# Swapping side chains on a minibinder for a PTS EIIB domain

The target is a PTS EIIB type-2 domain-containing protein from Atopobiaceae.

Target sequence: MKKIYAVCGSGVATSTMIAAKIREYLEARGVQCDVQTTNYGMVNGGGLVADCLVSTNPNIKCGDIPVVPGVALLTGMGEEAVLEQVYQIVKD

Starting minibinder: PSIEEAALKYTGNPKAAKEIVDVVKKNFKDEEVVGEKVDKILQKYGVEDENILKLGPAVKAAVKALKAKAEAKEANS

Co-folded model of the target and the binder:
Amino acid sequence: MKKIYAVCGSGVATSTMIAAKIREYLEARGVQCDVQTTNYGMVNGGGLVADCLVSTNPNIKCGDIPVVPGVALLTGMGEEAVLEQVYQIVKD
Amino acid sequence: PSIEEAALKYTGNPKAAKEIVDVVKKNFKDEEVVGEKVDKILQKYGVEDENILKLGPAVKAAVKALKAKAEAKEANS
Repeated sequence: MKKIYAVCGSGVATSTMIAAKIREYLEARGVQCDVQTTNYGMVNGGGLVADCLVSTNPNIKCGDIPVVPGVALLTGMGEEAVLEQVYQIVKD
Repeated sequence: PSIEEAALKYTGNPKAAKEIVDVVKKNFKDEEVVGEKVDKILQKYGVEDENILKLGPAVKAAVKALKAKAEAKEANS
């Protein structure tokens, strides 16, 4: 089971939508995943454990967890490239 | 609404709106480049994610329309 967090700078609706897009993409490709939302406070606290973090803020860090820029999932431009990057990080 | 109107409405900043419109007009043939540059502008001006979500479809539609117009013009050459 792969663990992924989606984090946004505002509204829960935007992070939930990002999480849904990631989940749908990975499940269609046979990856079992747990995609959840979080907030910058939890990310900056450094206690998160995950295989990948997708963030609309490009400057965040969370230990050694790979961070994928998620703004394309909000704009709808270049979504596939972002989703494929996430897939490559978490695939077997 | 036009890309100019949508960009101003959702950024609340004429400078941000102008930068977005310029990027779309200059780079419309490569949607990935438009997306990358627009995303950077939105982050530069601190546009909230909910407004980004609303602006994105307008930018994508403008890119698509400009691509279609350019392809039609080239086919007449």

All structures and binding effects described here are computed, not measured.

## 1. p.Asp39Ser and p.Lys60Arg

Together, p.Asp39Ser and p.Lys60Arg are expected to enhance affinity over the starting binder. In the binder's helix 3, Ser39 keeps the aspartate's contact with target Val71, without placing a charge beside that nonpolar residue. In helix 4, Arg60 lies against target Gly76 and Met77 as lysine did, but its backbone hydrogen bond partner shifts from Gly76 to Thr75. Binder Val34 and Val63 also pick up Met77. Either swap could be responsible, and both carry forward.

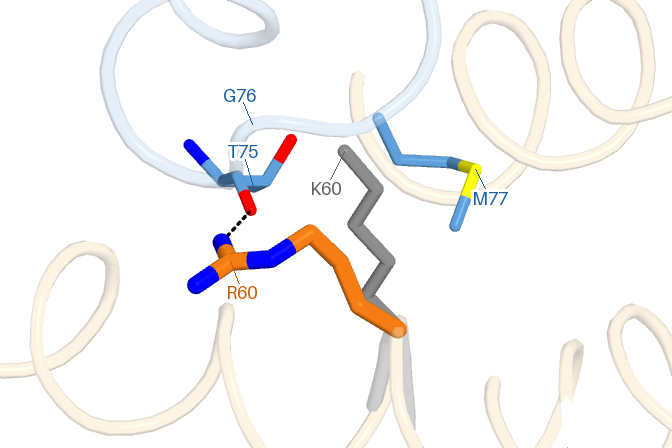
The p.Lys60Arg swap beside target Thr75, Gly76 and Met77, with the old side chain gray, the new one orange and target residues blue. Dashes in these pictures mark polar contacts in a single prediction; the text counts only contacts that most of the models share.

## 2. p.Gln43Val

Predicted affinity increases with p.Gln43Val, in helix 3. Glutamine rests on target Pro58 and Val71, while valine reaches only Pro58. A compact, nonpolar side chain may suit the proline ring better than a long, polar one, even with less reach. This becomes the best design so far.

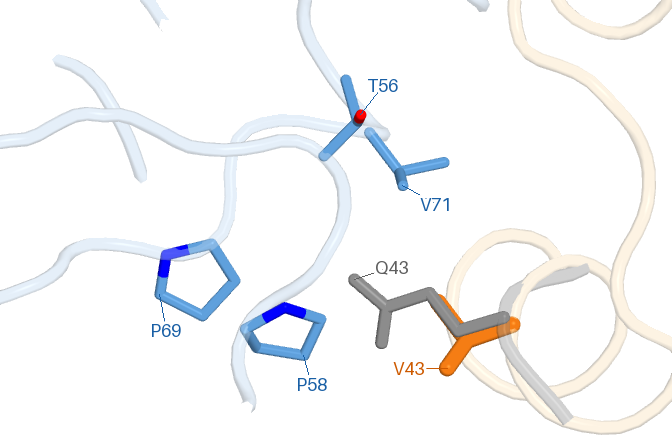
The p.Gln43Val swap with target Thr56, Pro58, Pro69 and Val71.

## 3. p.Glu36Arg, p.Glu50Asp and p.Val59Ile

A design combining p.Glu36Arg, p.Glu50Asp and p.Val59Ile is predicted to bind better. Binder position 36 has no lasting target contact before or after. Asp50 grazes target Ser10 and Thr14 as glutamate did, and now Gly11 too. In helix 4, Ile59 settles against target Met77, which the smaller valine only brushed, while binder Glu32 loses target Gly78. Fuller nonpolar packing is a plausible explanation, but no swap is tested alone. All three stay.

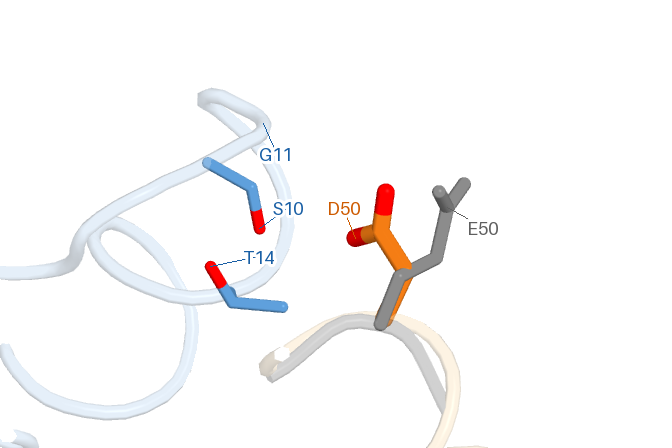
The p.Glu50Asp swap near target Ser10, Gly11 and Thr14.

## 4. p.Ser77Gln

At the binder's C-terminus, p.Ser77Gln is expected to enhance affinity. Neither serine nor glutamine holds a contact with the target, so the contacts do not explain the gain. The swap joins the best design so far.

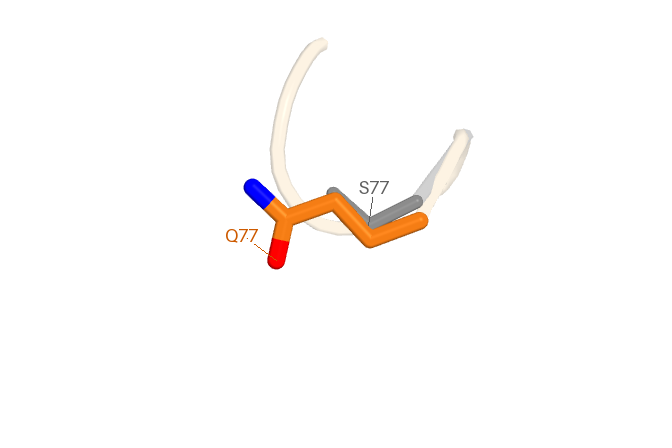
The p.Ser77Gln swap, with no target residue near enough to draw.

## 5. p.Leu53Val

With p.Leu53Val in helix 4, predicted affinity is about unchanged. Leucine rests on target Thr14 and Met17, whereas the shorter valine meets target Leu74 instead. One nonpolar contact patch seems to substitute for another. The best design so far keeps Leu53.

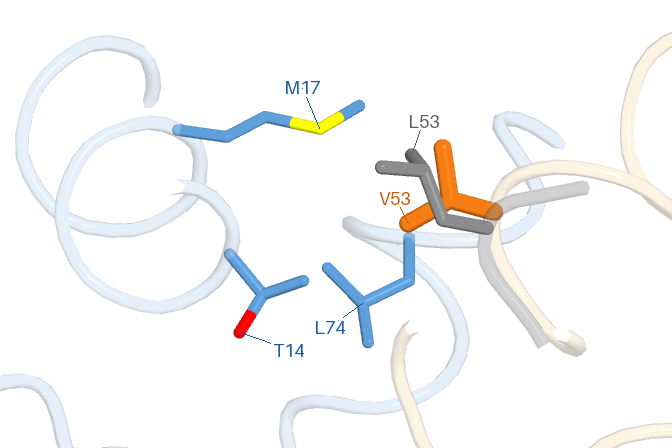
The p.Leu53Val swap among target Thr14, Met17 and Leu74.

## 6. p.Asp49Tyr and p.Ile59Thr

Pairing p.Asp49Tyr with p.Ile59Thr is expected to reduce affinity sharply. In helix 4, Asp49 hydrogen-bonds to target Thr56 and the backbone of Gly9, and sits against Thr14, Thr56 and Leu74. A bulky tyrosine probably cannot reproduce that arrangement, and threonine offers target Met77 less nonpolar surface than Ile59 does. The new complex cannot be modelled reliably, so its contacts are unknown. Either swap could be to blame, and both are dropped.

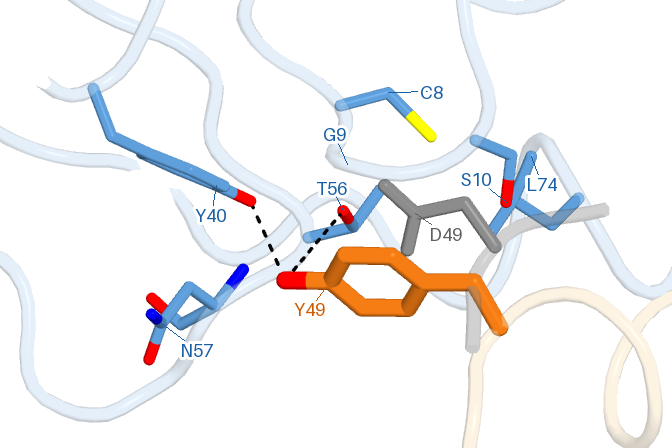
The p.Asp49Tyr swap, with target residues including Gly9, Ser10, Thr56 and Leu74.

## 7. p.Lys73His

After p.Lys73His, the binder is predicted to bind about as well as the best design so far. This position, late in helix 4, has no stable target contact with either side chain, which fits the neutral result. Lys73 remains.

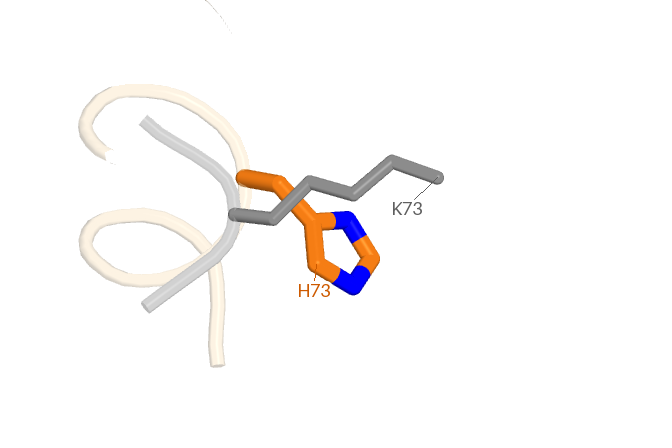
The p.Lys73His swap, too far from the target for any of its residues to appear.

## 8. p.Gly56Tyr

Predicted affinity decreases steeply with p.Gly56Tyr. The binder's glycine, in helix 4, just skims target Thr75, while tyrosine presses on Thr75 and Met77. New contacts form elsewhere: binder Glu32 meets target Gly78, Leu53 meets Leu74, and Asp50 hydrogen-bonds to Ser10. However, binder Asp49 loses target Thr14, Leu53 loses Met17, and Arg60 loses Gly76. The ring may be wedging the helix out of position. The swap is set aside.

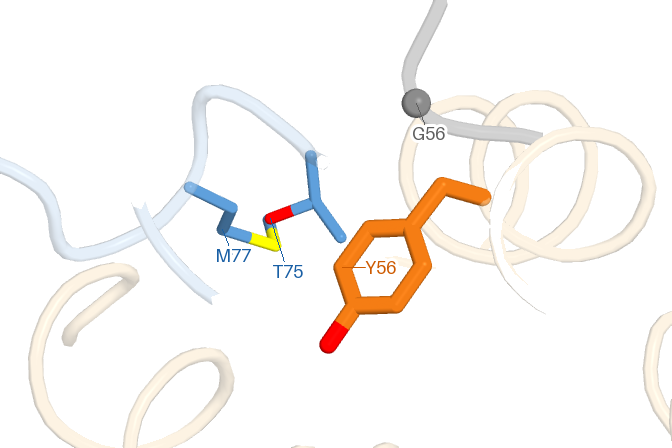
The p.Gly56Tyr swap against target Thr75 and Met77.

## 9. p.Lys18Arg and p.Val63Leu

The design with p.Lys18Arg and p.Val63Leu is predicted to bind worse. Binder position 18, in helix 2, does not engage the target in either form. In helix 4, Val63 sits against target Met77, but leucine makes only a glancing contact despite being larger. A poorer fit there is the likelier cause, though the swaps are not separated. Neither is kept.

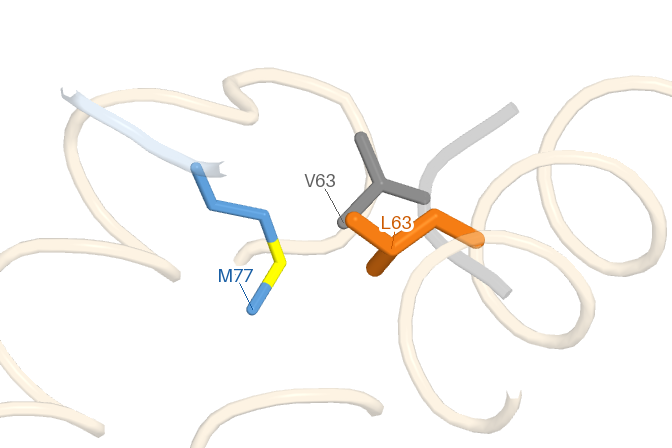
The p.Val63Leu swap next to target Met77.

## 10. p.Arg60Gln

Making p.Arg60Gln leaves predicted affinity essentially level. Glutamine preserves arginine's hydrogen bond to the target's Thr75 backbone and its contact with Met77, giving up Gly76. A positive charge therefore seems unnecessary here when a long, polar side chain can do similar work. The best design so far retains Arg60.

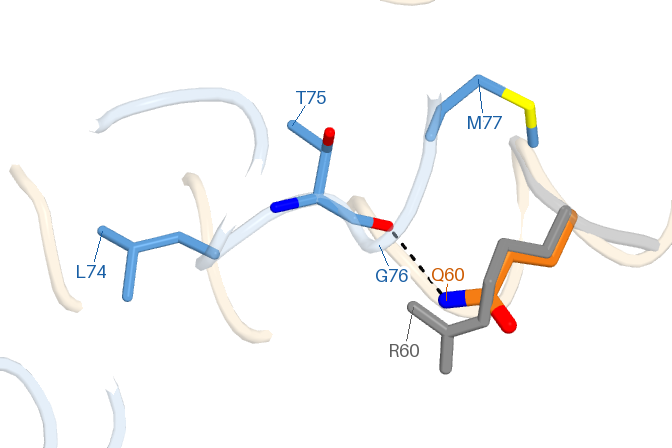
The p.Arg60Gln swap alongside target Leu74, Thr75, Gly76 and Met77.

## 11. p.Ile3Leu, p.Glu48Ser and p.Leu53Val

Taken together, p.Ile3Leu, p.Glu48Ser and p.Leu53Val are expected to have little effect on affinity. Binder positions 3, in helix 1, and 48, in a loop, form no persistent target contacts before or after. Val53 again trades target Thr14 and Met17 for Leu74, as in design 5. None of these swaps carries forward.

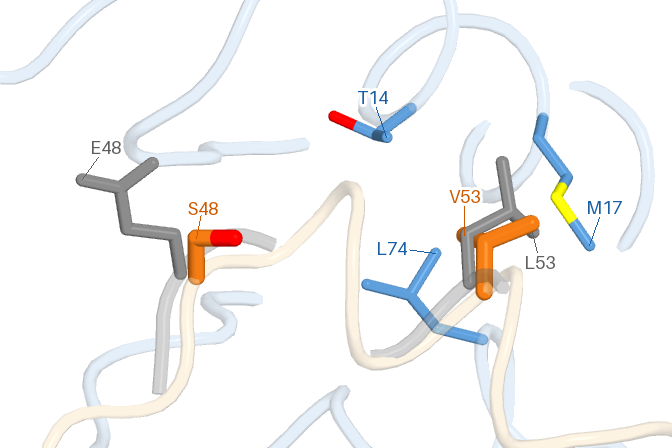
The p.Leu53Val and p.Glu48Ser swaps, shown with target Thr14, Met17 and Leu74.

## 12. p.Gly35Leu

The single swap p.Gly35Leu is predicted to make binding much worse. The glycine, in helix 3, lightly touches target Met77 and Gly78. With leucine, the binder has no dependable modelled position on the target. The helix probably passes too close to this target loop to make room for a bulky side chain, and Gly35 stays.

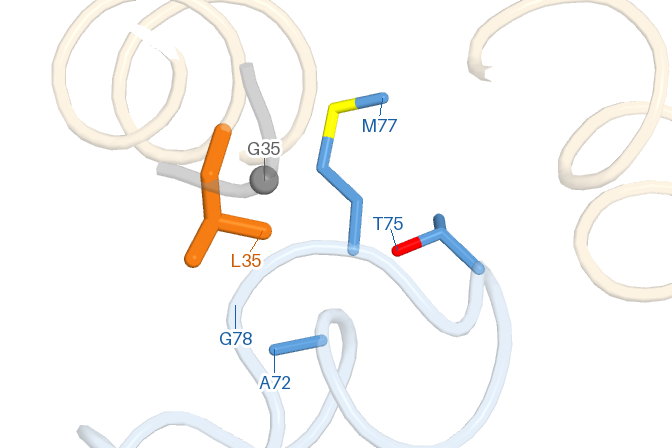
The p.Gly35Leu swap near target Ala72, Thr75, Met77 and Gly78.

## 13. p.Glu31His and p.Ile52Lys

With p.Glu31His and p.Ile52Lys, predicted affinity decreases greatly. Both positions keep their partners: His31, in helix 3, lies on target Met77, and Lys52, in helix 4, on target Val71 and Leu74. Yet lysine brings a charge to a nonpolar patch that isoleucine suits, which may be costly. Binder Asp49 also loses target Thr14, and binder Glu32 gains Gly78 but comes near the target's likewise negative Glu80. The loss cannot be pinned on one swap, and both are discarded.

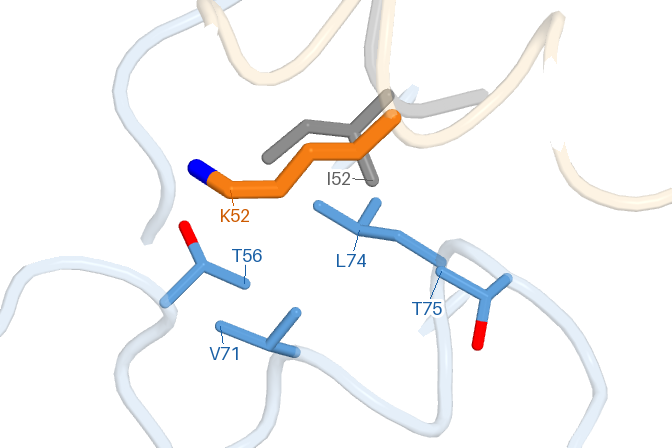
The p.Ile52Lys swap among target Thr56, Val71, Leu74 and Thr75.

## 14. p.Gly56Thr

The p.Gly56Thr swap is expected to reduce affinity strongly. Threonine leans on target Thr75, which glycine only grazes. Binder Asp49 gains packing against target Gly9, and Asp50 a hydrogen bond to Ser10. The losses match those with tyrosine: binder Asp49, Leu53 and Arg60 part from target Thr14, Met17 and Gly76, respectively. Even a modest side chain seems to disturb how helix 4 sits, so the binder keeps Gly56.

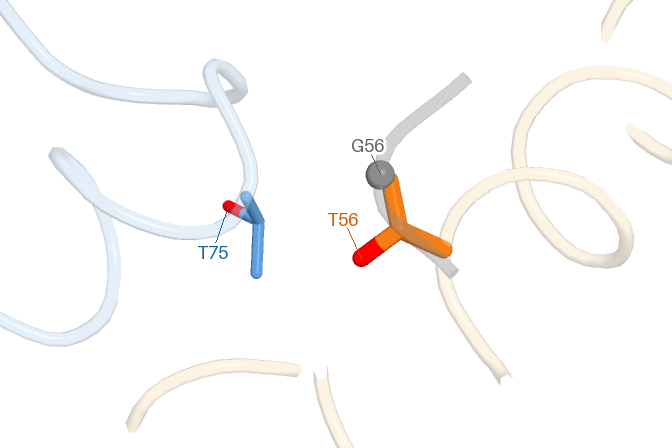
The p.Gly56Thr swap facing target Thr75.

## 15. p.Gly35Tyr, p.Ser39Phe and p.Arg60Leu

A design carrying p.Gly35Tyr, p.Ser39Phe and p.Arg60Leu is predicted to bind far worse, and no trustworthy arrangement of the complex emerges. In the best design so far, Gly35 skims target Met77 and Gly78, and Ser39 touches Val71 and hydrogen-bonds to the Ala72 backbone. Arg60 bonds to the target's Thr75 backbone. Phenylalanine and leucine side chains cannot make such bonds, and design 12 suggests that bulk at position 35 could be enough to explain the loss. All three swaps are dropped.

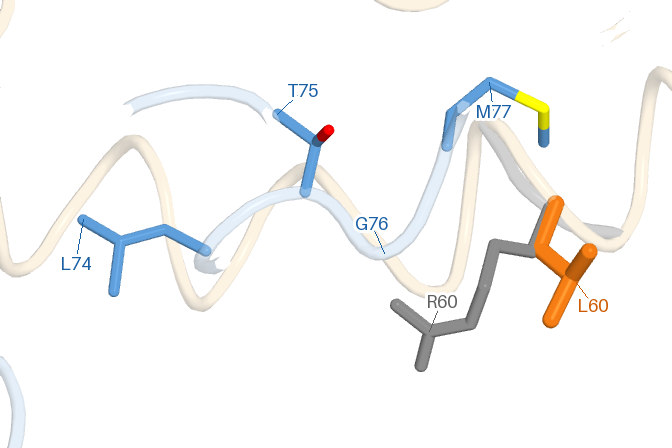
The p.Arg60Leu swap, overlaid on the earlier design's pose, with target Leu74, Thr75, Gly76 and Met77.

## 16. p.Leu53Phe

Predicted affinity holds roughly steady with p.Leu53Phe. The aromatic ring keeps leucine's contact with target Met17 but not with Thr14. Taken with the valine result, this suggests that the position accepts nonpolar side chains of quite different sizes. Leu53 stays.

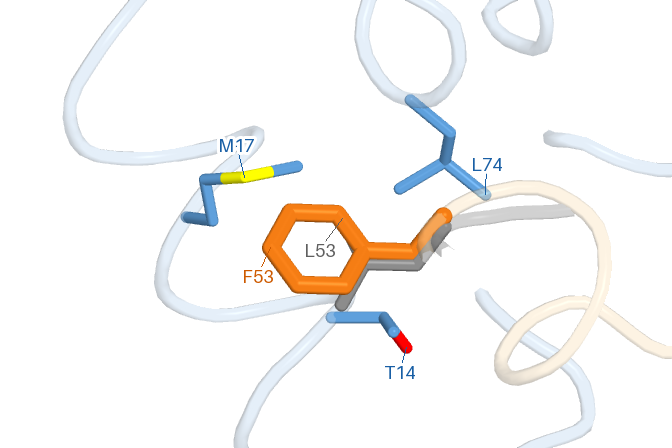
The p.Leu53Phe swap with target Thr14, Met17 and Leu74.

## The final design

Design 4 is the best overall and is predicted to bind far better than the starting binder, with a confidently modelled interface. It carries p.Glu36Arg, p.Asp39Ser, p.Gln43Val, p.Glu50Asp, p.Val59Ile, p.Lys60Arg and p.Ser77Gln.

Final sequence: PSIEEAALKYTGNPKAAKEIVDVVKKNFKDEEVVGRKVSKILVKYGVEDDNILKLGPAIRAAVKALKAKAEAKEANQ

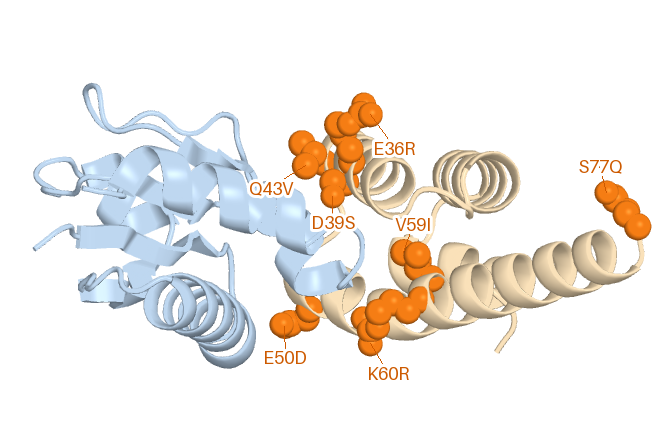
The whole final complex, with the target pale blue, the binder pale orange and side chains that differ from the start as orange spheres.

## What this target wants from a binder

The predictions favor mostly nonpolar packing from the binder's helices 3 and 4. Binder Glu31, Val34, Ile59, Arg60 and Val63 gather around target Met77. Binder Leu42 and Ile52 cover target Val71, with Ile52 also on Leu74, and a compact valine at 43 suits target Pro58. Binder position 53, near target Met17, takes leucine, valine or phenylalanine about equally well.

The favored design also has polar anchors. Binder Asp49 bonds to target Thr56 and the Gly9 backbone, and the small Ser39 to the Ala72 backbone. At binder position 60, either arginine or glutamine can reach the target's Thr75 backbone.

Above all, the predictions favor keeping glycine at binder positions 35 and 56, where every replacement tried brings a large predicted loss. They also caution against aromatic rings at 39 and 49, lysine at 52, threonine at 59 and leucine at 60 or 63, although each of those is tested only alongside other swaps.